The target was the NusA-like transcription termination signal-binding factor from a Candidatus Woesearchaeota archaeon.

Target sequence: MVIKLNADTIFQMRLFRDITYVSCTDCFQVNNTLIFVTKKGDVGKAIGPQGRNIKTLRDKTNKNIKILEQSADCCSLIKNYLFPIKPKNCELVDQDGRQTAQIEFNSSRERRYLLDNQQRGLKELKEIVARYYSAVKDIRIL

Starting minibinder: MKYTEEEKEEIKEKKFKELLNVKTEKEFEEIALEMLDAFPVGDKSYQEAYNLIEWAWAKFKAR

In silico complex, binder last:
């Protein structure tokens, strides 16, 4: 995985480490949400007791903060993004090197977390997936 | 759903305390979804609730 760094990213990753005492492996922004990717097991440490670290990060950046656990594959990343929602199924469908991630939910209620507000969640998830898995060209909700 | 900012903070605090006291993973998931359902996906409180849920989950797993 190749992470593109710029001055804002370096500053925000350093700020994250200074506040949380956890190193993030990536940092990027989608709309008004600043996403920090951490290693397995570090999410709780990064958030801090009762969310104090997240509150400090939010106060200093004036952005929503999301901590995302690093993942070994696309469907694991999608499942981490969806927590606490557990999809019924997530799989990649491959056609001539073009992959589509297909997500099946247990209910219409759960689908709304991606589809409500003009698909804000789905658009955000597509940007995250596109950053890490270039072969995945689309995400479909069954 | 129209909550005042004060009401949103009260909902988050109440649900967060409930999450810290759950006994089973299923109970945790039910309360977490109730907490998120109180706020529109694009709302500031939705993201804050999500972060509180993640912290509470880390505590639950550590038990």
């Amino acid at each position: 995985m190749v992470i593109k760094l710029n001055a804002d990213t370096i500053f925000q990753m350093r700020l994250f480490r200074d506040i949380t005492y956890v190193s993030c492996t990536d940092c990027f922004q989608v709309n008004n949400t600043l996403i920090f990717v951490t290693k397995k097991g570090d999410v709780g440490k990064a958030i801090g007791p009762q969310g104090r670290n997240i509150k400090t990060l939010r106060d200093k950046t004036n952005k929503n903060i999301k901590i995302l656990e690093q993942s070994a594959d696309c469907c694991s990343l999608i499942k981490n993004y969806l927590f606490p929602i557990k999809p019924k199924n997530c799989e990649l469908v491959d056609q001539d090197g073009r992959q589509t991630a297909q997500i099946e939910f247990n209910s219409s209620r759960e689908r709304r977390y991606l589809l409500d507000n003009q698909q804000r969640g789905l658009k955000e998830l597509k940007e995250i997936v596109a950053r890490y898995y270039s072969a995945v060209k689309d995400i479909r909700i069954l | 759903m129209k909550y005042t900012e004060e009401e949103k903070e009260e909902i988050k605090e109440k649900k967060f305390k409930e999450l810290l006291n759950v006994k089973t993973e299923k109970e945790f998931e039910e309360i977490a979804l109730e907490m998120l359902d109180a706020f529109p996906v694009g709302d500031k409180s939705y993201q804050e609730a999500y972060n509180l849920i993640e912290w509470a989950w880390a505590k639950f797993k550590a038990r």

All structures and effects on binding were computed, not measured, and reflect how a structure prediction model judged each interface.

The first mutant changed D to I at position 37 and W to L at position 57. D37 had formed a salt bridge with target R109 and a hydrogen bond with Y113, while W57 lay against target F83. The pair was predicted to be harmful. No reliable bound structure emerged, so neither substitution could be singled out.

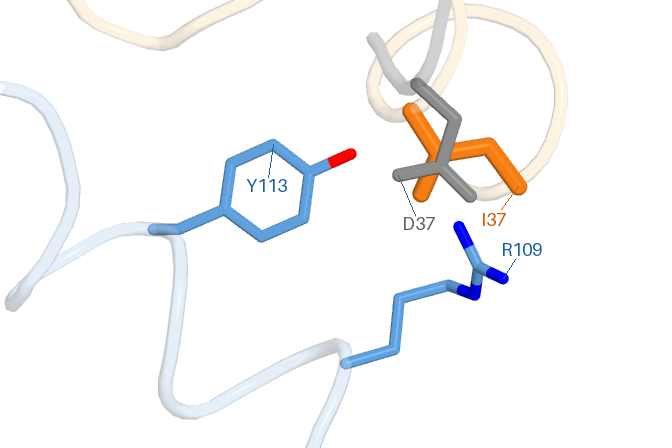
D to I at position 37 near target R109 and Y113, with the old side chain gray, the new one orange and target residues blue. Dashes in these pictures mark polar contacts in a single prediction; the description keeps to bonds found in a majority of the models.

Next came V to E at position 41 and E to D at position 54. V41, in a loop, had grazed target R112, Y113, D116 and R120, and E54 had rested on target V43, I47 and F83. This mutant was a poorer predicted binder. Its placement was too uncertain to explain why.

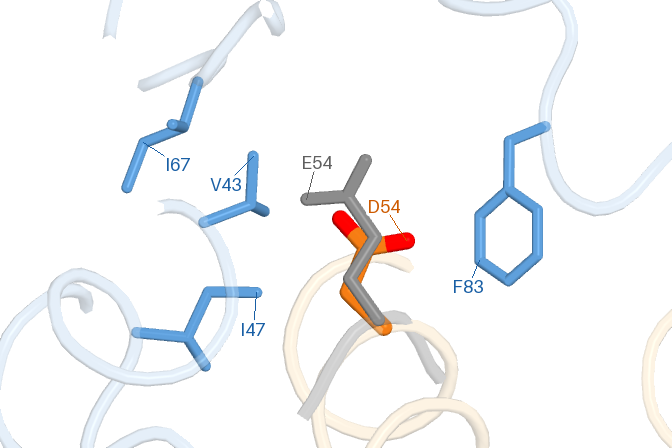
E to D at position 54, with target V43, I47, I67 and F83.

Another mutant combined N to H at position 51 with E to R at position 54. N51 had touched target I54 and hydrogen-bonded to the I65 backbone, and E54 had lain on target V43, I47 and F83. The substitutions were predicted to boost binding greatly, giving a new best design so far. H51 nestled against target I47, I54 and I67 and bonded to the I67 backbone. R54 kept the hydrophobic contacts and added a salt bridge with target E69. Both side chains probably benefited from offering nonpolar surface alongside polar groups.

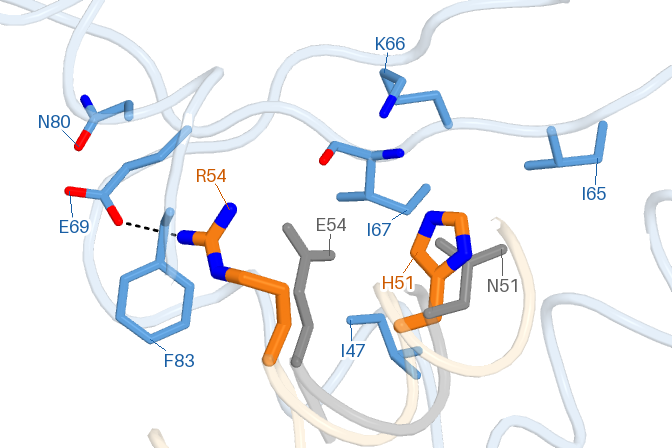
N to H at position 51 and E to R at position 54, near target I47, I67, E69 and F83.

On that background, E to Q at position 29 was paired with I to P at position 53. E29 had leaned on target K86, and I53 on target F83 and P84. The result was predicted to be neutral and was not retained. Q29 bonded to the target P84 backbone while P53 only brushed F83, so gain and loss may have cancelled.

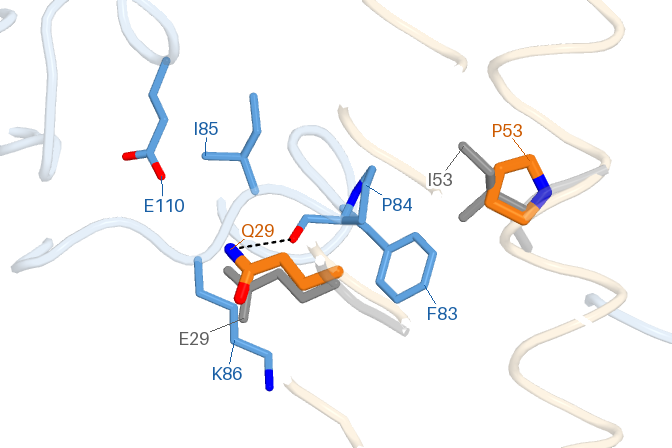
E to Q at position 29 and I to P at position 53, near target F83, P84 and K86.

E to Q at position 29 was then tried with H to L at position 51. E29 had contacted target K86, and H51 target I47, I54 and I67. Predicted binding diminished sharply. Q29 made only glancing contacts, and L51 lost target I67, whose backbone a leucine side chain cannot hydrogen-bond. Since Q29 had been tolerated before, leucine was the likelier cause.

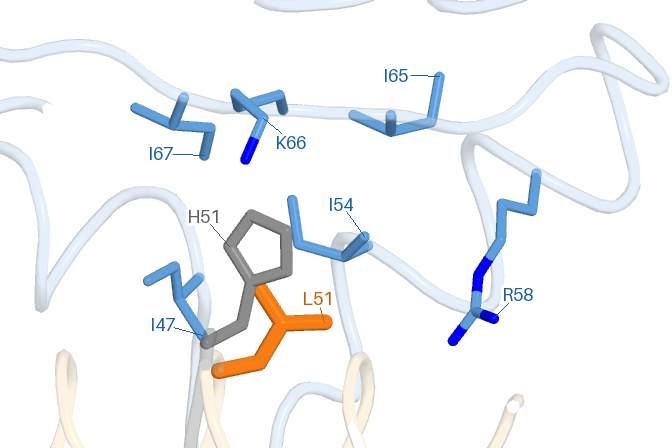
H to L at position 51, with target I47, I54 and I67.

The next substitutions were Q to F at position 47 and R to L at position 54. Q47 had touched target N64, and R54 target V43, I47, F83 and E69. They were predicted to be harmless but brought no gain, and were dropped. F47 reached target N64 and R120, while L54 kept the hydrophobic contacts, suggesting that the E69 salt bridge was dispensable.

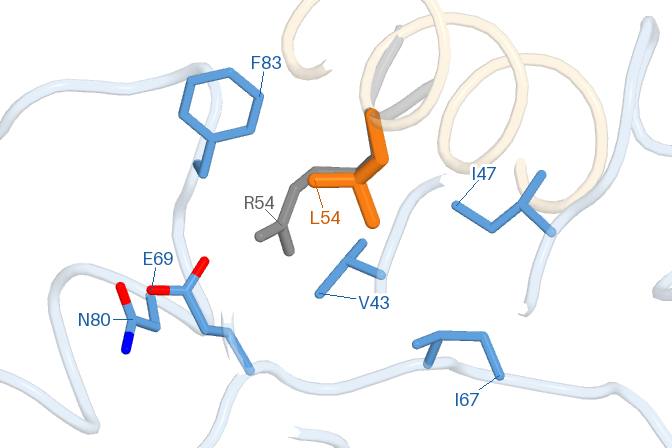
R to L at position 54, with target V43, I47, E69 and F83.

Y to H at position 46 came with E to D at position 48. Y46 had sat against target Y113, whereas E48 had no stable partner in this background. The mutant was a better predicted binder and became the best design so far. H46 stayed on target Y113, D48 paired with target R58, and binder Y50 gained a hydrogen bond to the target I67 backbone. The shorter acid may have positioned its charge better, although neither substitution was tested alone.

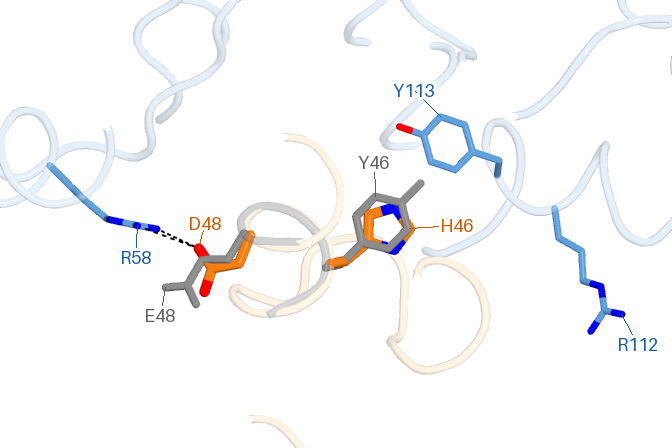
Y to H at position 46 and E to D at position 48, near target R58, R112 and Y113.

A further mutant carried E to G at position 29 and I to Y at position 53. E29 now had a salt bridge with target K86, and I53 covered target F83 and P84. The combination was predicted to be deleterious. Y53 kept those contacts and bonded to the F83 backbone, but G29 lost K86. Glycine, which lacks a side chain and tends to loosen helices, may have outweighed that gain.

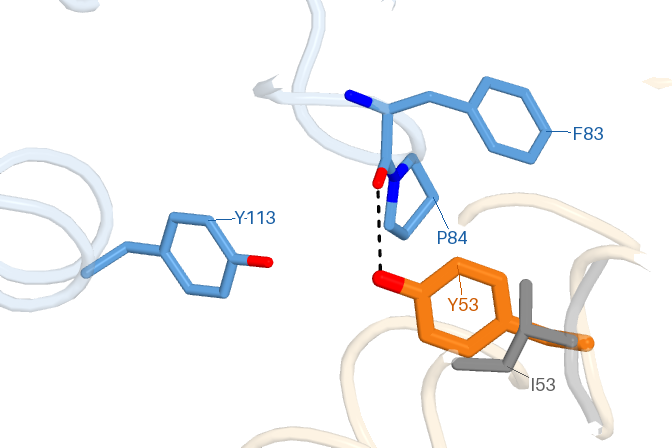
I to Y at position 53, with target F83, P84 and Y113.

D to R at position 37 was combined with A to L at position 58. D37 had paired with target R109, and A58 had skimmed target G44. These were predicted to be very harmful. L58 reached target V43, but R37 put a positive charge beside target R109, probably turning attraction into repulsion.

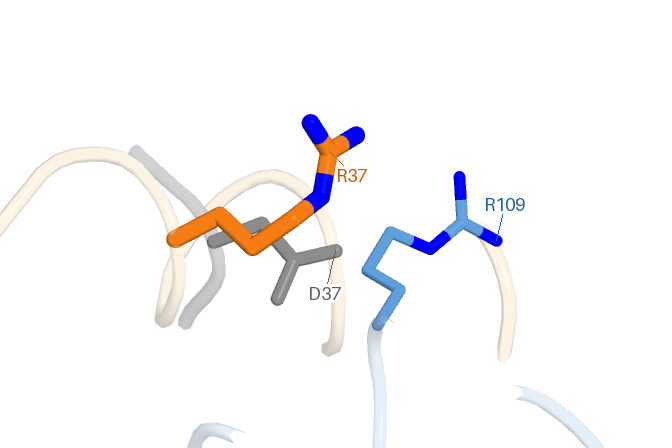
D to R at position 37, facing target R109.

Then came E to T at position 29 and L to R at position 52, whose original residues had contacted target K86 and Q50, respectively. This was a much poorer predicted binder. R52 stayed on target Q50, but T29 lost K86. The D48 salt bridge and the Y50 bond to target I67 also vanished, hinting that the binder's third helix had shifted.

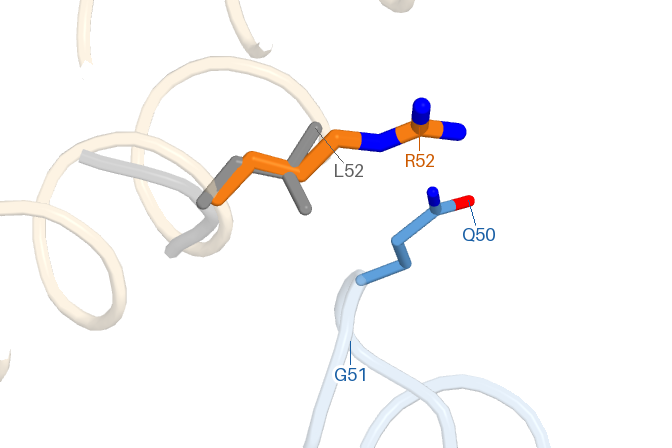
L to R at position 52, with target Q50 and G51.

Q to E at position 47 accompanied H to Y at position 51. Q47 had lightly touched target T33, R58, N64 and I65, while H51 fitted among target I47, I54, K66 and I67. The pair was predicted to diminish binding strongly, even though E47 formed salt bridges with target R58 and R120. Y51 lost target K66 and I67 and bonded to the I65 backbone instead, perhaps because its larger ring fitted poorly.

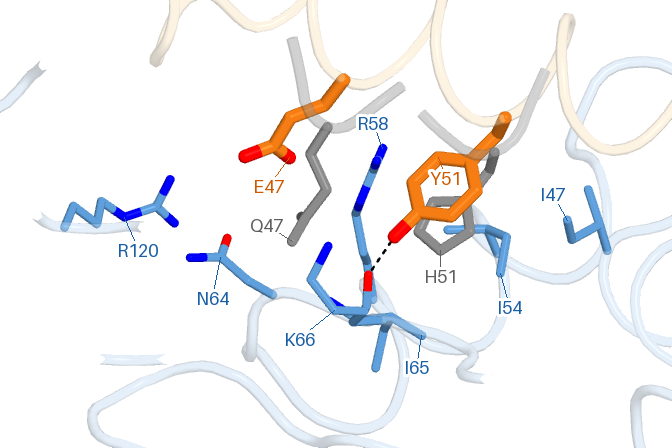
Q to E at position 47 and H to Y at position 51, near target I47, I54, R58, I65 and R120.

Another mutant had D to Y at position 37 and H to L at position 51. D37 had paired with target R109, and H51 had touched target I47, I54, K66 and I67. The predicted effect was deleterious. Y37 lay against R109 without a salt bridge, and L51 kept only target I54. Either loss could have contributed.

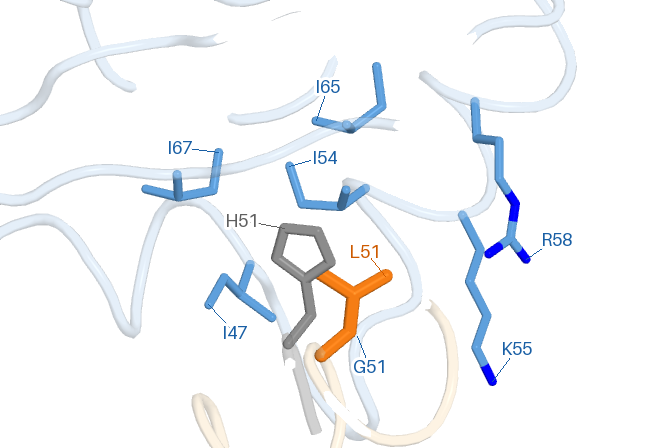
H to L at position 51, with target I47, I54, I65 and I67.

H to N at position 51 was tested with R to Q at position 54. H51 had bonded to the target I67 backbone, while R54 touched target V43 and F83 and, in this background, bonded to the N80, Y81 and F83 backbones. The substitutions were predicted to be highly deleterious. N51 returned to the target I65 backbone, and Q54 bonded to I67 instead of its former partners. Since leucine had been tolerated at position 54, losing the histidine ring may have mattered more.

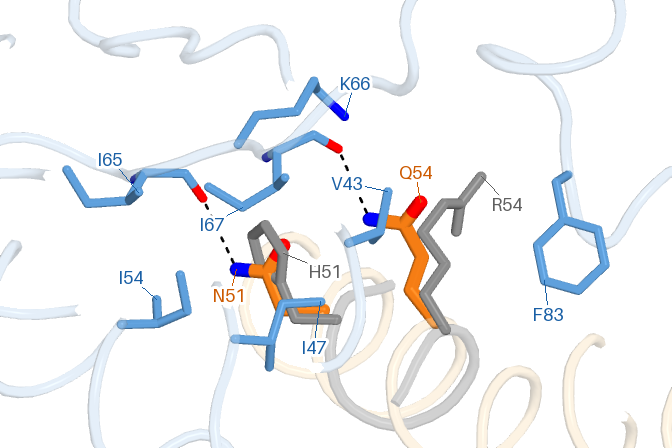
H to N at position 51 and R to Q at position 54, near target I47, I65, I67 and F83.

Next were E to R at position 29 and W to E at position 55. E29 had paired with target K86, and W55 had covered target G44, I47, G48 and P49, bonding to the G48 backbone. The pair was predicted to be beneficial and became the best design so far. R29 stretched along target F83 and K86 and bonded to the P84 backbone, so an acid was evidently not required there. E55 touched target P49 and bonded to the Q50 and G51 backbones. These hydrogen bonds plausibly outweighed the lost contacts.

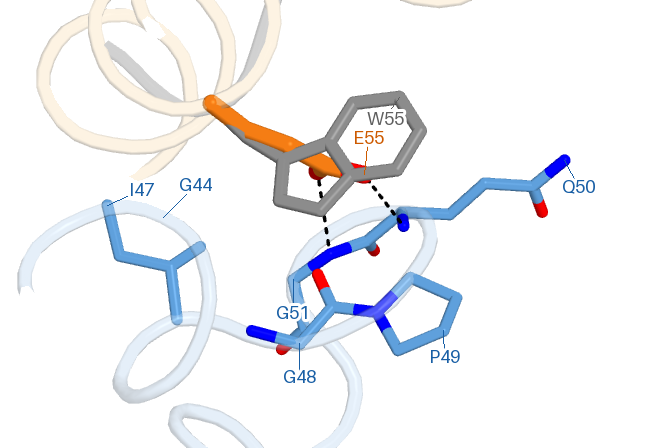
W to E at position 55, with target G48, P49, Q50 and G51.

L to I at position 33 was then joined by Y to L at position 50. L33 had rested on target P84 and I85, and Y50 had lain along target K66 and bonded to the I67 backbone. The mutant was a far poorer predicted binder. I33 kept only target I85, L50 made faint contacts, and H51 slipped from target I67 to I65. Tyrosine may have helped hold its neighbor in place.

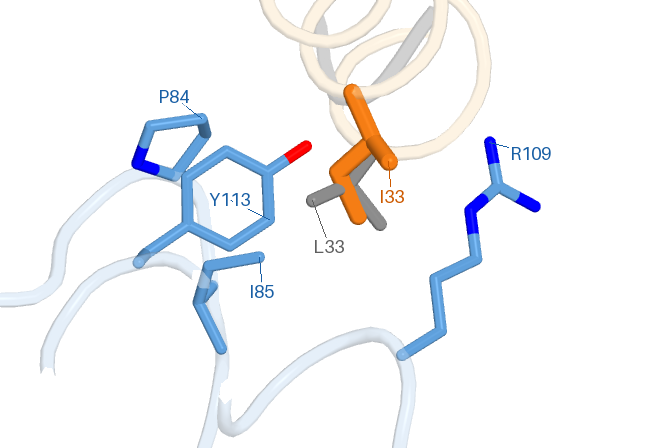
L to I at position 33, with target P84, I85, R109 and Y113.

Y to D at position 50 was paired with R to L at position 54. Y50 had engaged target K66 and I67, and R54 the target N80, Y81 and F83 backbones. This was predicted to be harmful. L54 lay on target V43, I47 and F83, D50 scarcely reached K66, and H51 again lost I67. The repeated slip pointed toward the missing tyrosine.

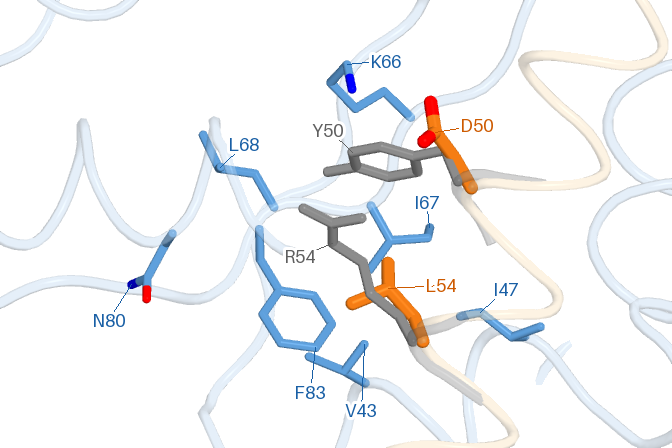
Y to D at position 50 and R to L at position 54, near target V43, K66, I67 and F83.

The best design overall carried R29, H46, D48, H51, R54 and E55. It was a far better predicted binder than the start, with a confidently modelled interface.

Final sequence: MKYTEEEKEEIKEKKFKELLNVKTEKEFREIALEMLDAFPVGDKSHQDAYHLIREAWAKFKAR

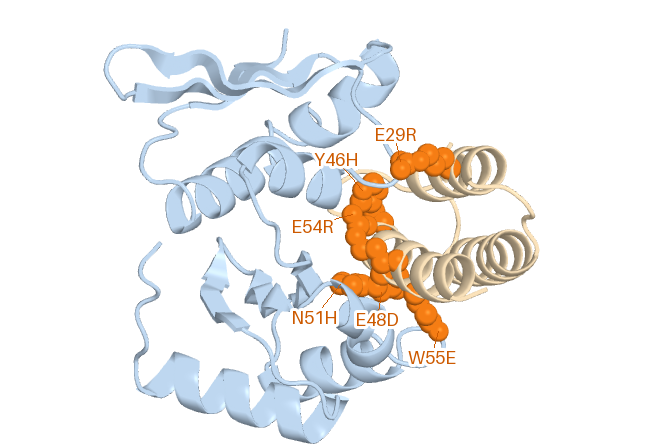
The whole final complex, with the target pale blue, the binder pale orange and the changed side chains as orange spheres.

Although substitutions always came in pairs, the predictions favored a binder that combined hydrophobic packing with hydrogen bonds to the target's backbone. At the center, they favored Y50 and H51, rings with polar groups that engaged the target strand at K66 and I67. Position 54 suited arginine or, in one background, leucine against target F83. Binder F28, A32, L33, L36, I53 and W57 supplied nonpolar cover around target F83 and P84. Acids at positions 37 and 48 complemented target R109 and R58, while R29 and E55 reached the backbone of target loops. The predictions argued against leucine, tyrosine or asparagine at position 51, leucine or aspartate at 50, glycine or threonine at 29, and removing the acid at 37, especially for a positive charge.